An arginine in the middle of a strand is the feature to notice on this target. It has a second arginine right beside it and a third two places earlier, so a binder arriving here meets a dense strip of positive charge, with small and greasy residues in between. The target is the PAE0736-like N-terminal domain-containing protein from Thermoproteus, and the binder is a nanobody. Everything here, structures and outcomes alike, was computed and not measured in a lab.

Target sequence: MAVILATTIGGKEAAIARDLCDCLYGQGDTAVVCEPISPGVFYAKFSDKSVLDRCLSMKYFKAMIKRVELYDGVSDSAPSQGYSRARRVGKYIFIKF

Starting nanobody: QVQLQESGGGLVQAGGSLRLSCAASGRIRVILIFGWYRQAPGKERELVATISKGGSTNYADSVRGRFTIARDNAKNTVYLQMNSLNPEDTAVYYCNAELILEGSPDQEWYWGQGTQVTVSS

Computed backbone of the complex, before any changes:
């Protein structure tokens, strides 16, 4: 499982996150989680990068999502080891191995 | 990004001393907490000592009274003075920094690559 941190227009993050997970699920990625974090920011956990890229290439998502950053994991607490960098965004911690 | 570079490790006789250093480089707004951790072969990484920006320290029970952590905020550097070393102190020592980068509100954590400390009997 991997995760993206995505930026949108403020106030739209919950709807766009829901729409992205609907796309991912409809394309066969059944283990998806999409959560708004703060105004203009959401994350999406996914298992199939090709499915994610197909969804993100749709005109709707290209218009609504400003930035996408790839991470190896997300949690609600910093792990003691097993990573090189961690970043807190809202109540979540995004991890790169 | 940020790099943490440890130095000062090596081979030392039991009862001896070593001083570790870790310098943080990059566009750092503030380092909130520096920490030293260690990992012996076959064991999990354990906390050794931490020091906050304001100078508050915390030590593992196994090193209290023998090790001293200090920081130089102007140089973004943390030190670990290790006295009365014994063979059980043998480990790879890792620097950790909890910080905020320039231009970001986000808290981040970084690890160094480690420096070997070997204490012979």
């Amino acid at each position: 499982m991997a995760v993206i941190l995505a930026t949108t227009i403020g106030g739209k993050e919950a709807a766009i996150a829901r729409d992205l997970c609907d796309c991912l699920y409809g394309q066969g990625d059944t283990a998806v989680v999409c959560e708004p974090i703060s105004p203009g920011v959401f994350y999406a956990k996914f298992s199939d990068k090709s499915v994610l890229d197909r969804c993100l290439s749709m005109k709707y998502f290209k218009a609504m999502i400003k930035r996408v950053e790839l991470y190896d994991g997300v949690s609600d607490s910093a792990p003691s080891q097993g990573y090189s960098r961690a970043r807190r965004v809202g109540k979540y911690i995004f991890i790169k191995f | 990004q940020v790099q943490l570079q440890e130095s000062g490790g090596g081979l030392v006789q039991a009862g001896g001393s070593l001083r570790l250093s870790c310098a943080a480089s990059g566009r750092i707004r503030v380092i909130l907490i520096f920490g030293w951790y260690r990992q012996a072969p076959g064991k999990e990484r354990e906390l050794v000592a931490t020091i906050s920006k304001g100078g508050s320290t915390n030590y593992a029970d196994s090193v209290r009274g023998r090790f001293t952590i200090a920081r130089d905020n102007a140089k973004n550097t943390v030190y670990l003075q290790m006295n009365s070393l014994n063979p059980e102190d043998t480990a790879v020592y890792y620097c950790n920094a909890e910080l905020i980068l320039e231009g970001s509100p986000d808290q981040e954590w970084y690890w160094g690559q480690g420096t070997q400390v070997t204490v012979s009997s």

Residues are numbered sequentially along each chain. The central arginine is the target's R87, flanked by R85, A86 and R88. In the starting model, the binder's long CDR3 loop ran along this strand. D106 and E108 formed salt bridges with R87 and R85, Q107 and W109 paired backbone to backbone with R88 and A86, and Y110 packed against R85. From the framework, W111 hydrogen-bonded to the target's Y83, and R45 lay on Q81.

## Mutant 1: Q107D + E108I + Y110W

This mutant changed three CDR3 residues facing R88, R85 and R87. Predicted binding was reduced, and the start remained the best design so far. Q107 had bonded to R88, E108 had bridged R85 and Y110 had packed on R85. The model could not place the mutant reliably, so its new contacts are unknown. One likely factor is E108I, which swapped a negative charge for a greasy side chain among arginines, but the edits were not separated.

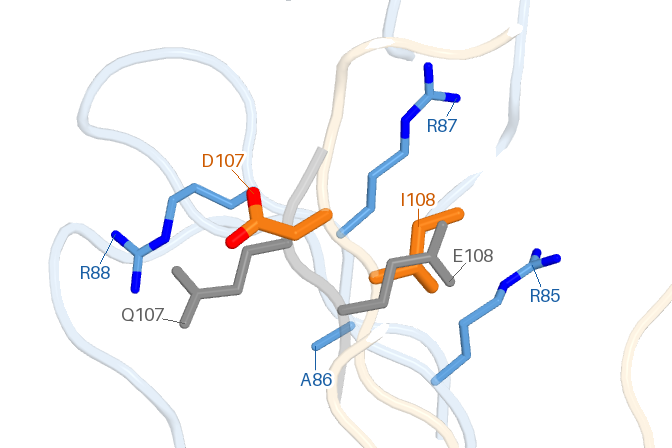
Q107D and E108I near the target's R85, A86, R87 and R88, with old side chains in gray, new ones in orange and target residues in blue. The close-ups each come from a single predicted structure, whose polar contacts are dashed; only those that persist from model to model count as bonds in the text.

## Mutant 2: E108Y + Y110E

Here an acid and a tyrosine traded places within CDR3, leaving the loop's composition the same. The mutant was predicted to bind more weakly, and neither edit was kept. In the best design so far, E108 bridged R85 and packed on R87, while Y110 packed on R85. No trustworthy pose came out for the swap. The total charge had not changed, which suggests that where the acid sits matters, and not just that there is one.

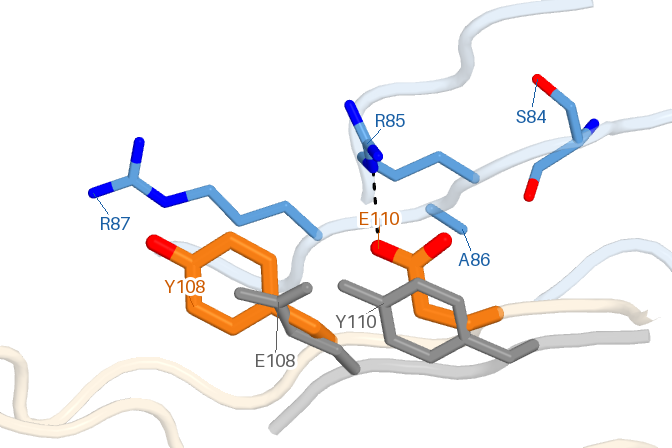
E108Y and Y110E beside the target's S84, R85, A86 and R87.

## Mutant 3: E108K + Y110Q

The acid at 108 became a lysine, and the tyrosine at 110 became a glutamine. Predicted binding was weaker, so the start still led. The edits replaced E108, the salt-bridge partner of R85, and Y110, which had packed on the same arginine. The mutant's own contacts could not be read with confidence. A plausible reason is simple repulsion, since lysine brings positive charge to a positive strip.

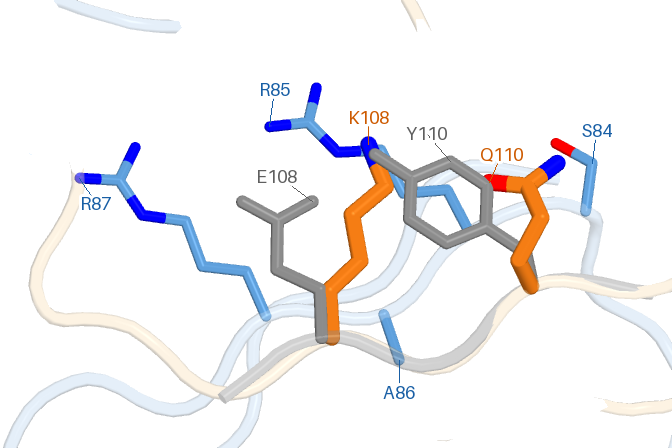
E108K and Y110Q, laid onto the earlier design's pose, near the target's S84, R85, A86 and R87.

## Mutant 4: Q107S + E108A + Y110R

Two of these CDR3 edits shortened side chains, and the third put an arginine at 110. The mutant was predicted to bind worse and was set aside. Q107's bonds to R88, E108's bridge to R85 and Y110's packing on R85 were all at stake, and the model offered no dependable replacement for them. Alanine cannot carry the charge that glutamate did, and arginine at 110 adds more positive charge, so either may have contributed.

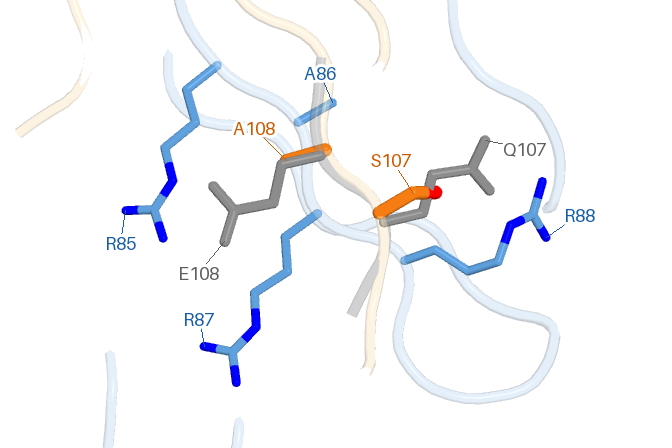
Q107S and E108A, laid onto the earlier design's pose, near the target's R85, A86, R87 and R88.

## Mutant 5: D106E + E108D

Both acids stayed acids: the one at 106 grew slightly longer and the one at 108 slightly shorter. Even so, predicted binding was reduced, and the best design so far stood. D106 had bridged R87 and E108 had bridged R85. Because both charges were preserved, loss of charge cannot be the explanation. With no confident placement to inspect, the contacts leave this result unexplained.

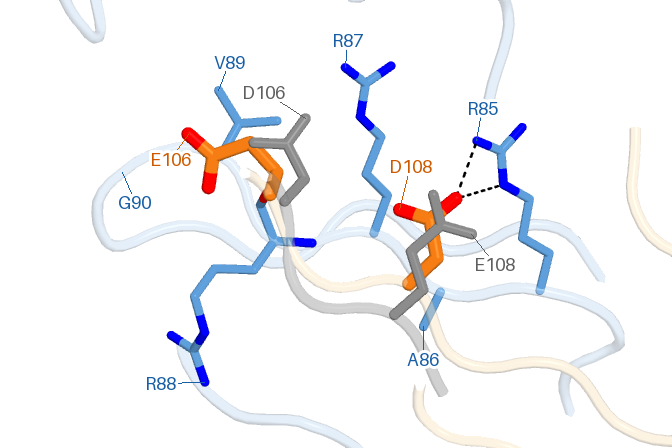
D106E and E108D near the target's R85, A86, R87, R88, V89 and G90.

## Mutant 6: N96I + E108V

N96, at the beginning of CDR3, had only a marginal contact with the target's Y83, whereas E108 held R85 by a salt bridge. Both became branched, greasy residues. The pair was predicted to be harmful, and the start was retained. The pose was too uncertain to show what replaced the old contacts. Losing the acid at 108 is the likelier cause, given how little N96 had been doing, though the two were never tested apart.

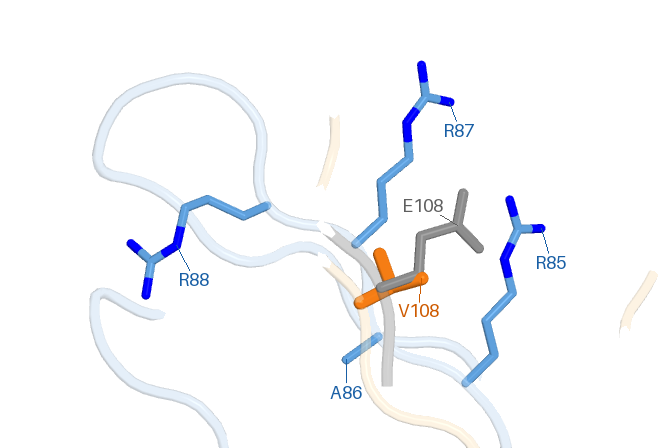
E108V, laid onto the earlier design's pose, near the target's R85, A86, R87 and R88.

## Mutant 7: N96S + E108Q

This was a gentler pair: a small polar residue at 96, and at 108 a glutamine, close to glutamate in size but uncharged. Predicted binding was again weaker, and nothing was carried forward. E108's bridge to R85 needs a charge that glutamine lacks, which probably counted for more than its similar size. The mutant's contacts could not be modelled confidently.

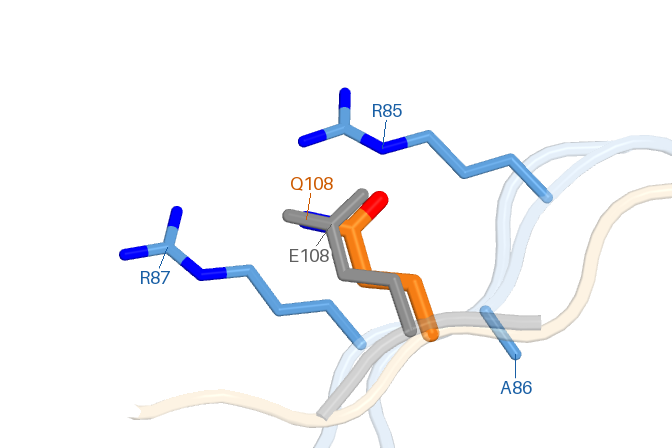
E108Q, laid onto the earlier design's pose, near the target's R85, A86 and R87.

## Mutant 8: D106T + E108M

Both acids facing the arginines were replaced, one by threonine and the other by methionine. The mutant was predicted to bind more weakly, leaving the start in front. D106 had paired with R87 and E108 with R85, and neither new side chain can form a salt bridge. That loss of charge is a reasonable suspect, although no reliable pose was available to check it.

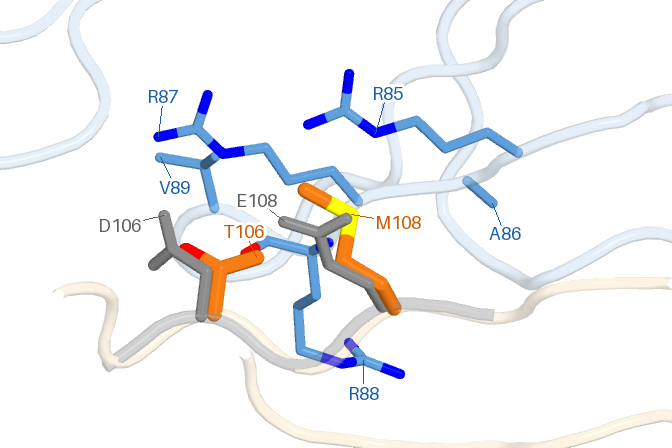
D106T and E108M, laid onto the earlier design's pose, near the target's R85, A86, R87, R88 and V89.

## Mutant 9: D106W + W109I

The acid at 106 became a tryptophan, while the tryptophan at 109 became an isoleucine. This mutant was predicted to bind better and became the best design so far. W106 gave up the salt bridge to R87 but packed on R87 and V89. I109 kept the backbone pairing with A86 and packed on Y83 and A86, letting go of R88 and I93. Elsewhere, E108 gained a salt bridge with R87, R45 a backbone bond to Q81, and W111 packing on S80. Tryptophan's broad greasy surface may suit V89 and the arginine's flank, but the edits share the credit.

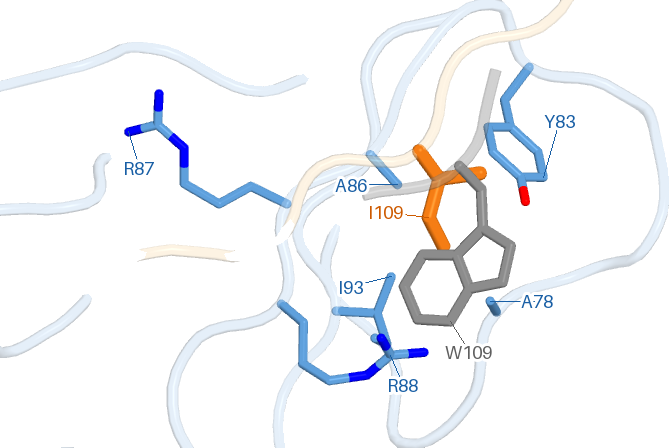
W109I near the target's A78, Y83, A86, R87, R88 and I93.

## Mutant 10: I33T + Q107E + Y110L

I33, in CDR1, had no steady contact with the target; the other two edits lay in CDR3. Predicted binding was improved, and all three edits were carried forward. T33 still made no steady contact. E107 kept the backbone pairing with R88 and added a salt bridge to it, L110 still packed on R85, and E108 now bridged R85 as well as R87. An added negative charge opposite R88 is a sensible partial explanation, but no single edit was isolated.

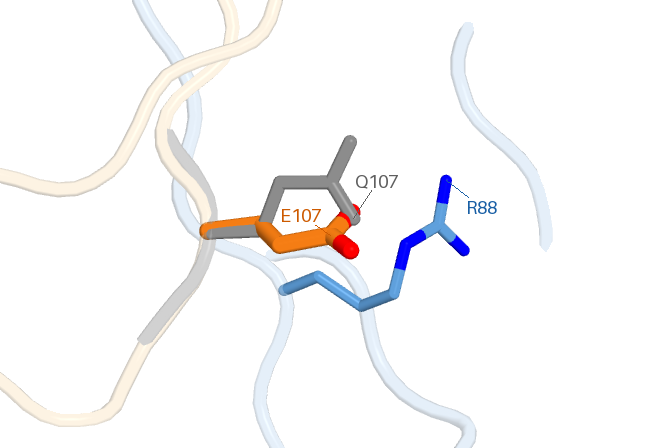
Q107E beside the target's R88.

## Mutant 11: E108N + I109L + L110I

Three neighbors changed: the acid lost its charge, and the two greasy residues became close relatives of themselves. The mutant was predicted to bind far worse, so the best design so far was unchanged. Before the edits, E108 bridged R85 and R87, I109 packed on Y83 and A86, and L110 packed on R85. No confident arrangement replaced these. Asparagine's missing charge is the clearest chemical difference, but the greasy swaps may also have hurt.

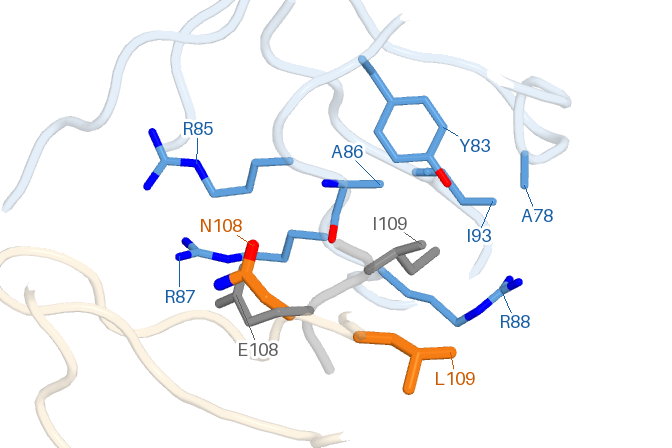
E108N and I109L near the target's A78, Y83, R85, A86, R87, R88 and I93.

## Mutant 12: S104Y + E108D + I109A

S104 had grazed R87. As tyrosine, it was modelled packing on R67, E69 and R87, with a hydrogen bond to E69. Still, predicted binding was reduced, and these edits were dropped. D108 kept both salt bridges, to R85 and R87. A109 kept its backbone bond to A86 but lost the side-chain packing on Y83 and A86, and L110 no longer packed on R85. Alanine's small size may have cost more than the new tyrosine contacts returned.

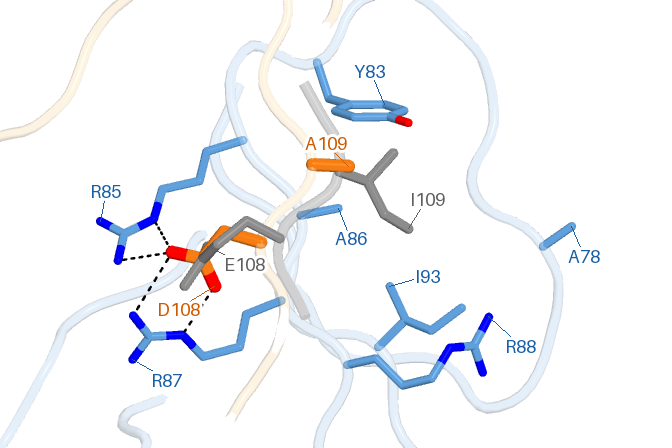
E108D and I109A near the target's A78, Y83, R85, A86, R87, R88 and I93.

## Mutant 13: E107P + I109V

Proline took the place of the acid at 107, and valine, one carbon smaller than isoleucine, went in at 109. Predicted binding was much weaker, and the best design so far held. E107 had paired with R88 through its backbone and bridged it through its side chain. Proline lacks both the charge and the backbone hydrogen that such pairing often uses, so it is the stronger suspect. The model gave no firm pose to confirm this.

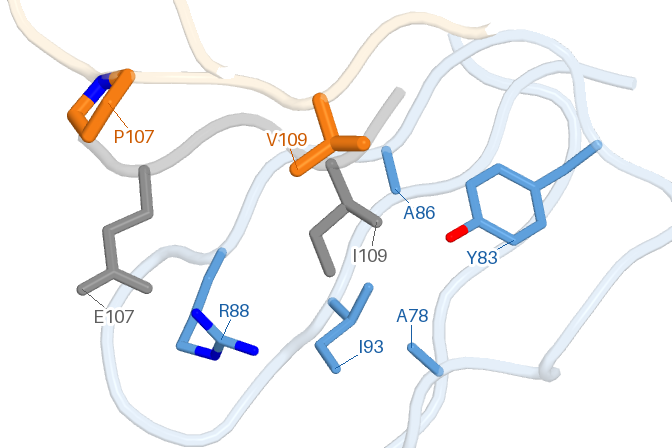
E107P and I109V near the target's A78, Y83, A86, R88 and I93.

## Mutant 14: G103D + W106D + L110Y

Two of these edits restored starting residues, D106 and Y110, while G103 had no steady contact and gained none as aspartate. The mutant was predicted to bind far more weakly and was not kept. W106 had packed on L5, V41, R87 and V89; D106 regained a salt bridge with R87 but reached only that residue. Y110 still packed on R85, and E108 lost its bridge to R87. The likely cost was the tryptophan's greasy contact area, which one salt bridge did not repay.

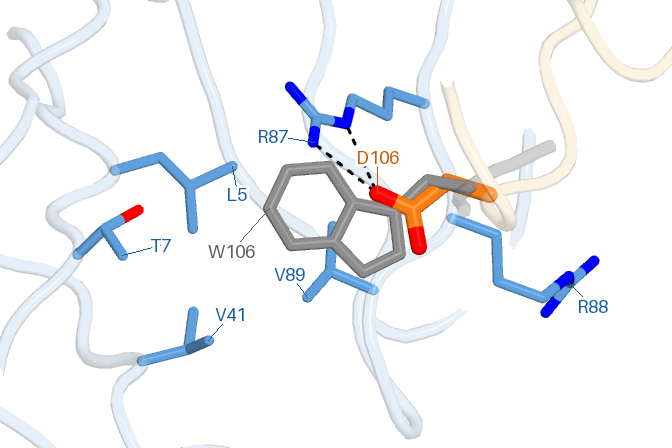
W106D near the target's L5, T7, V41, R87, R88 and V89.

## Mutant 15: W106Y + I109W

One aromatic replaced another at 106, and the starting tryptophan returned at 109. Predicted binding was much reduced, so both edits were discarded. Y106 packed on R87, R88 and V89 but no longer on L5 or V41. W109 kept the contacts of I109 and added R88. The smaller aromatic at 106 may explain the loss, as the extra contact at 109 evidently did not make up for it.

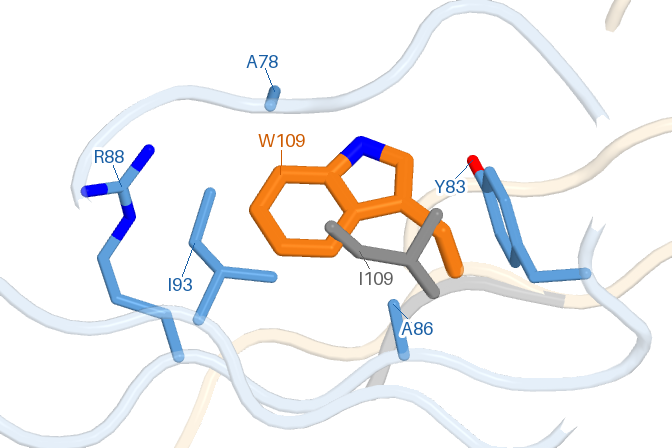
I109W near the target's A78, Y83, A86, R88 and I93.

## Mutant 16: L101Q + E108D

L101, in CDR3, had lightly touched R85; as glutamine it lightly touched R87 instead. At 108, the acid became one carbon shorter. The mutant was predicted to bind more tightly, and both edits were carried forward. D108 kept the salt bridge with R87 but not the one with R85, so the listed contacts do not explain the gain. A polar residue at 101 may sit more comfortably beside arginines, but that is only a guess.

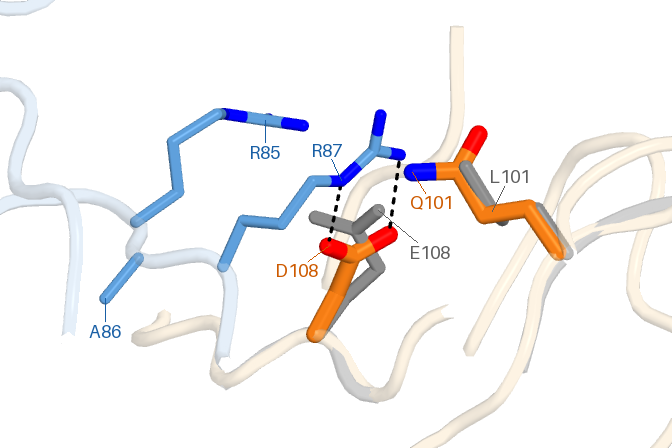
L101Q and E108D near the target's R85, A86 and R87.

## The final design

The last mutant was the best overall, with predicted binding far stronger than the start's.

Final nanobody: QVQLQESGGGLVQAGGSLRLSCAASGRIRVILTFGWYRQAPGKERELVATISKGGSTNYADSVRGRFTIARDNAKNTVYLQMNSLNPEDTAVYYCNAELIQEGSPWEDILWGQGTQVTVSS

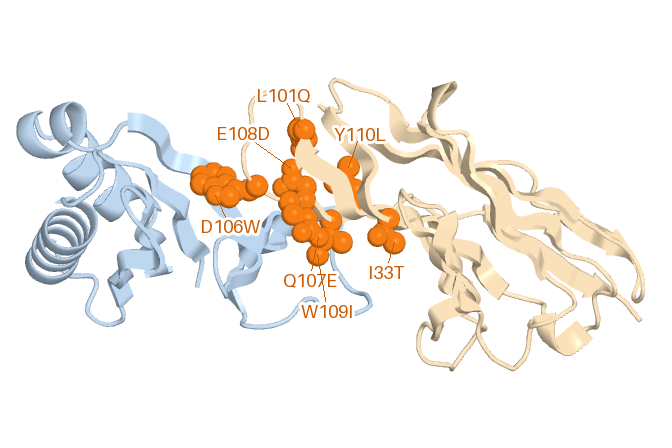
The whole final complex, with the target in pale blue, the binder in pale orange and side chains that differ from the start as orange spheres.

## What this target wants from a binder

The predictions favor a CDR3 that lies along the R85 to V89 strand and alternates grease with negative charge. Position 106 wants a large aromatic, and specifically tryptophan, which in the final model covers L5, T7, V41, R87 and V89. Tyrosine and a return to aspartate both came with large predicted losses, though never alone.

Position 107 pairs with R88 through its backbone. Glutamate was part of an improvement, but its salt bridge is absent from the final model, so the pairing looks like the steadier contribution. Proline is best avoided there.

Position 108 wants an acid facing R87. Every uncharged or positive replacement came with weaker predicted binding. Aspartate had mixed results, succeeding only in the final background.

Position 109 favors isoleucine, against Y83 and A86; leucine, valine, alanine and tryptophan all appeared in weaker mutants. Leucine at 110, packed on R85, belongs to the best design, while added positive charge there is a poor bet. The framework helps too: W111 holds Y83, S80 and S84, and R45 holds Q81. Neither was ever varied, so their importance is inferred from contacts alone. Most edits were tested in groups, so these are preferences to test, not rules, and whether any of these designs truly binds remains unknown.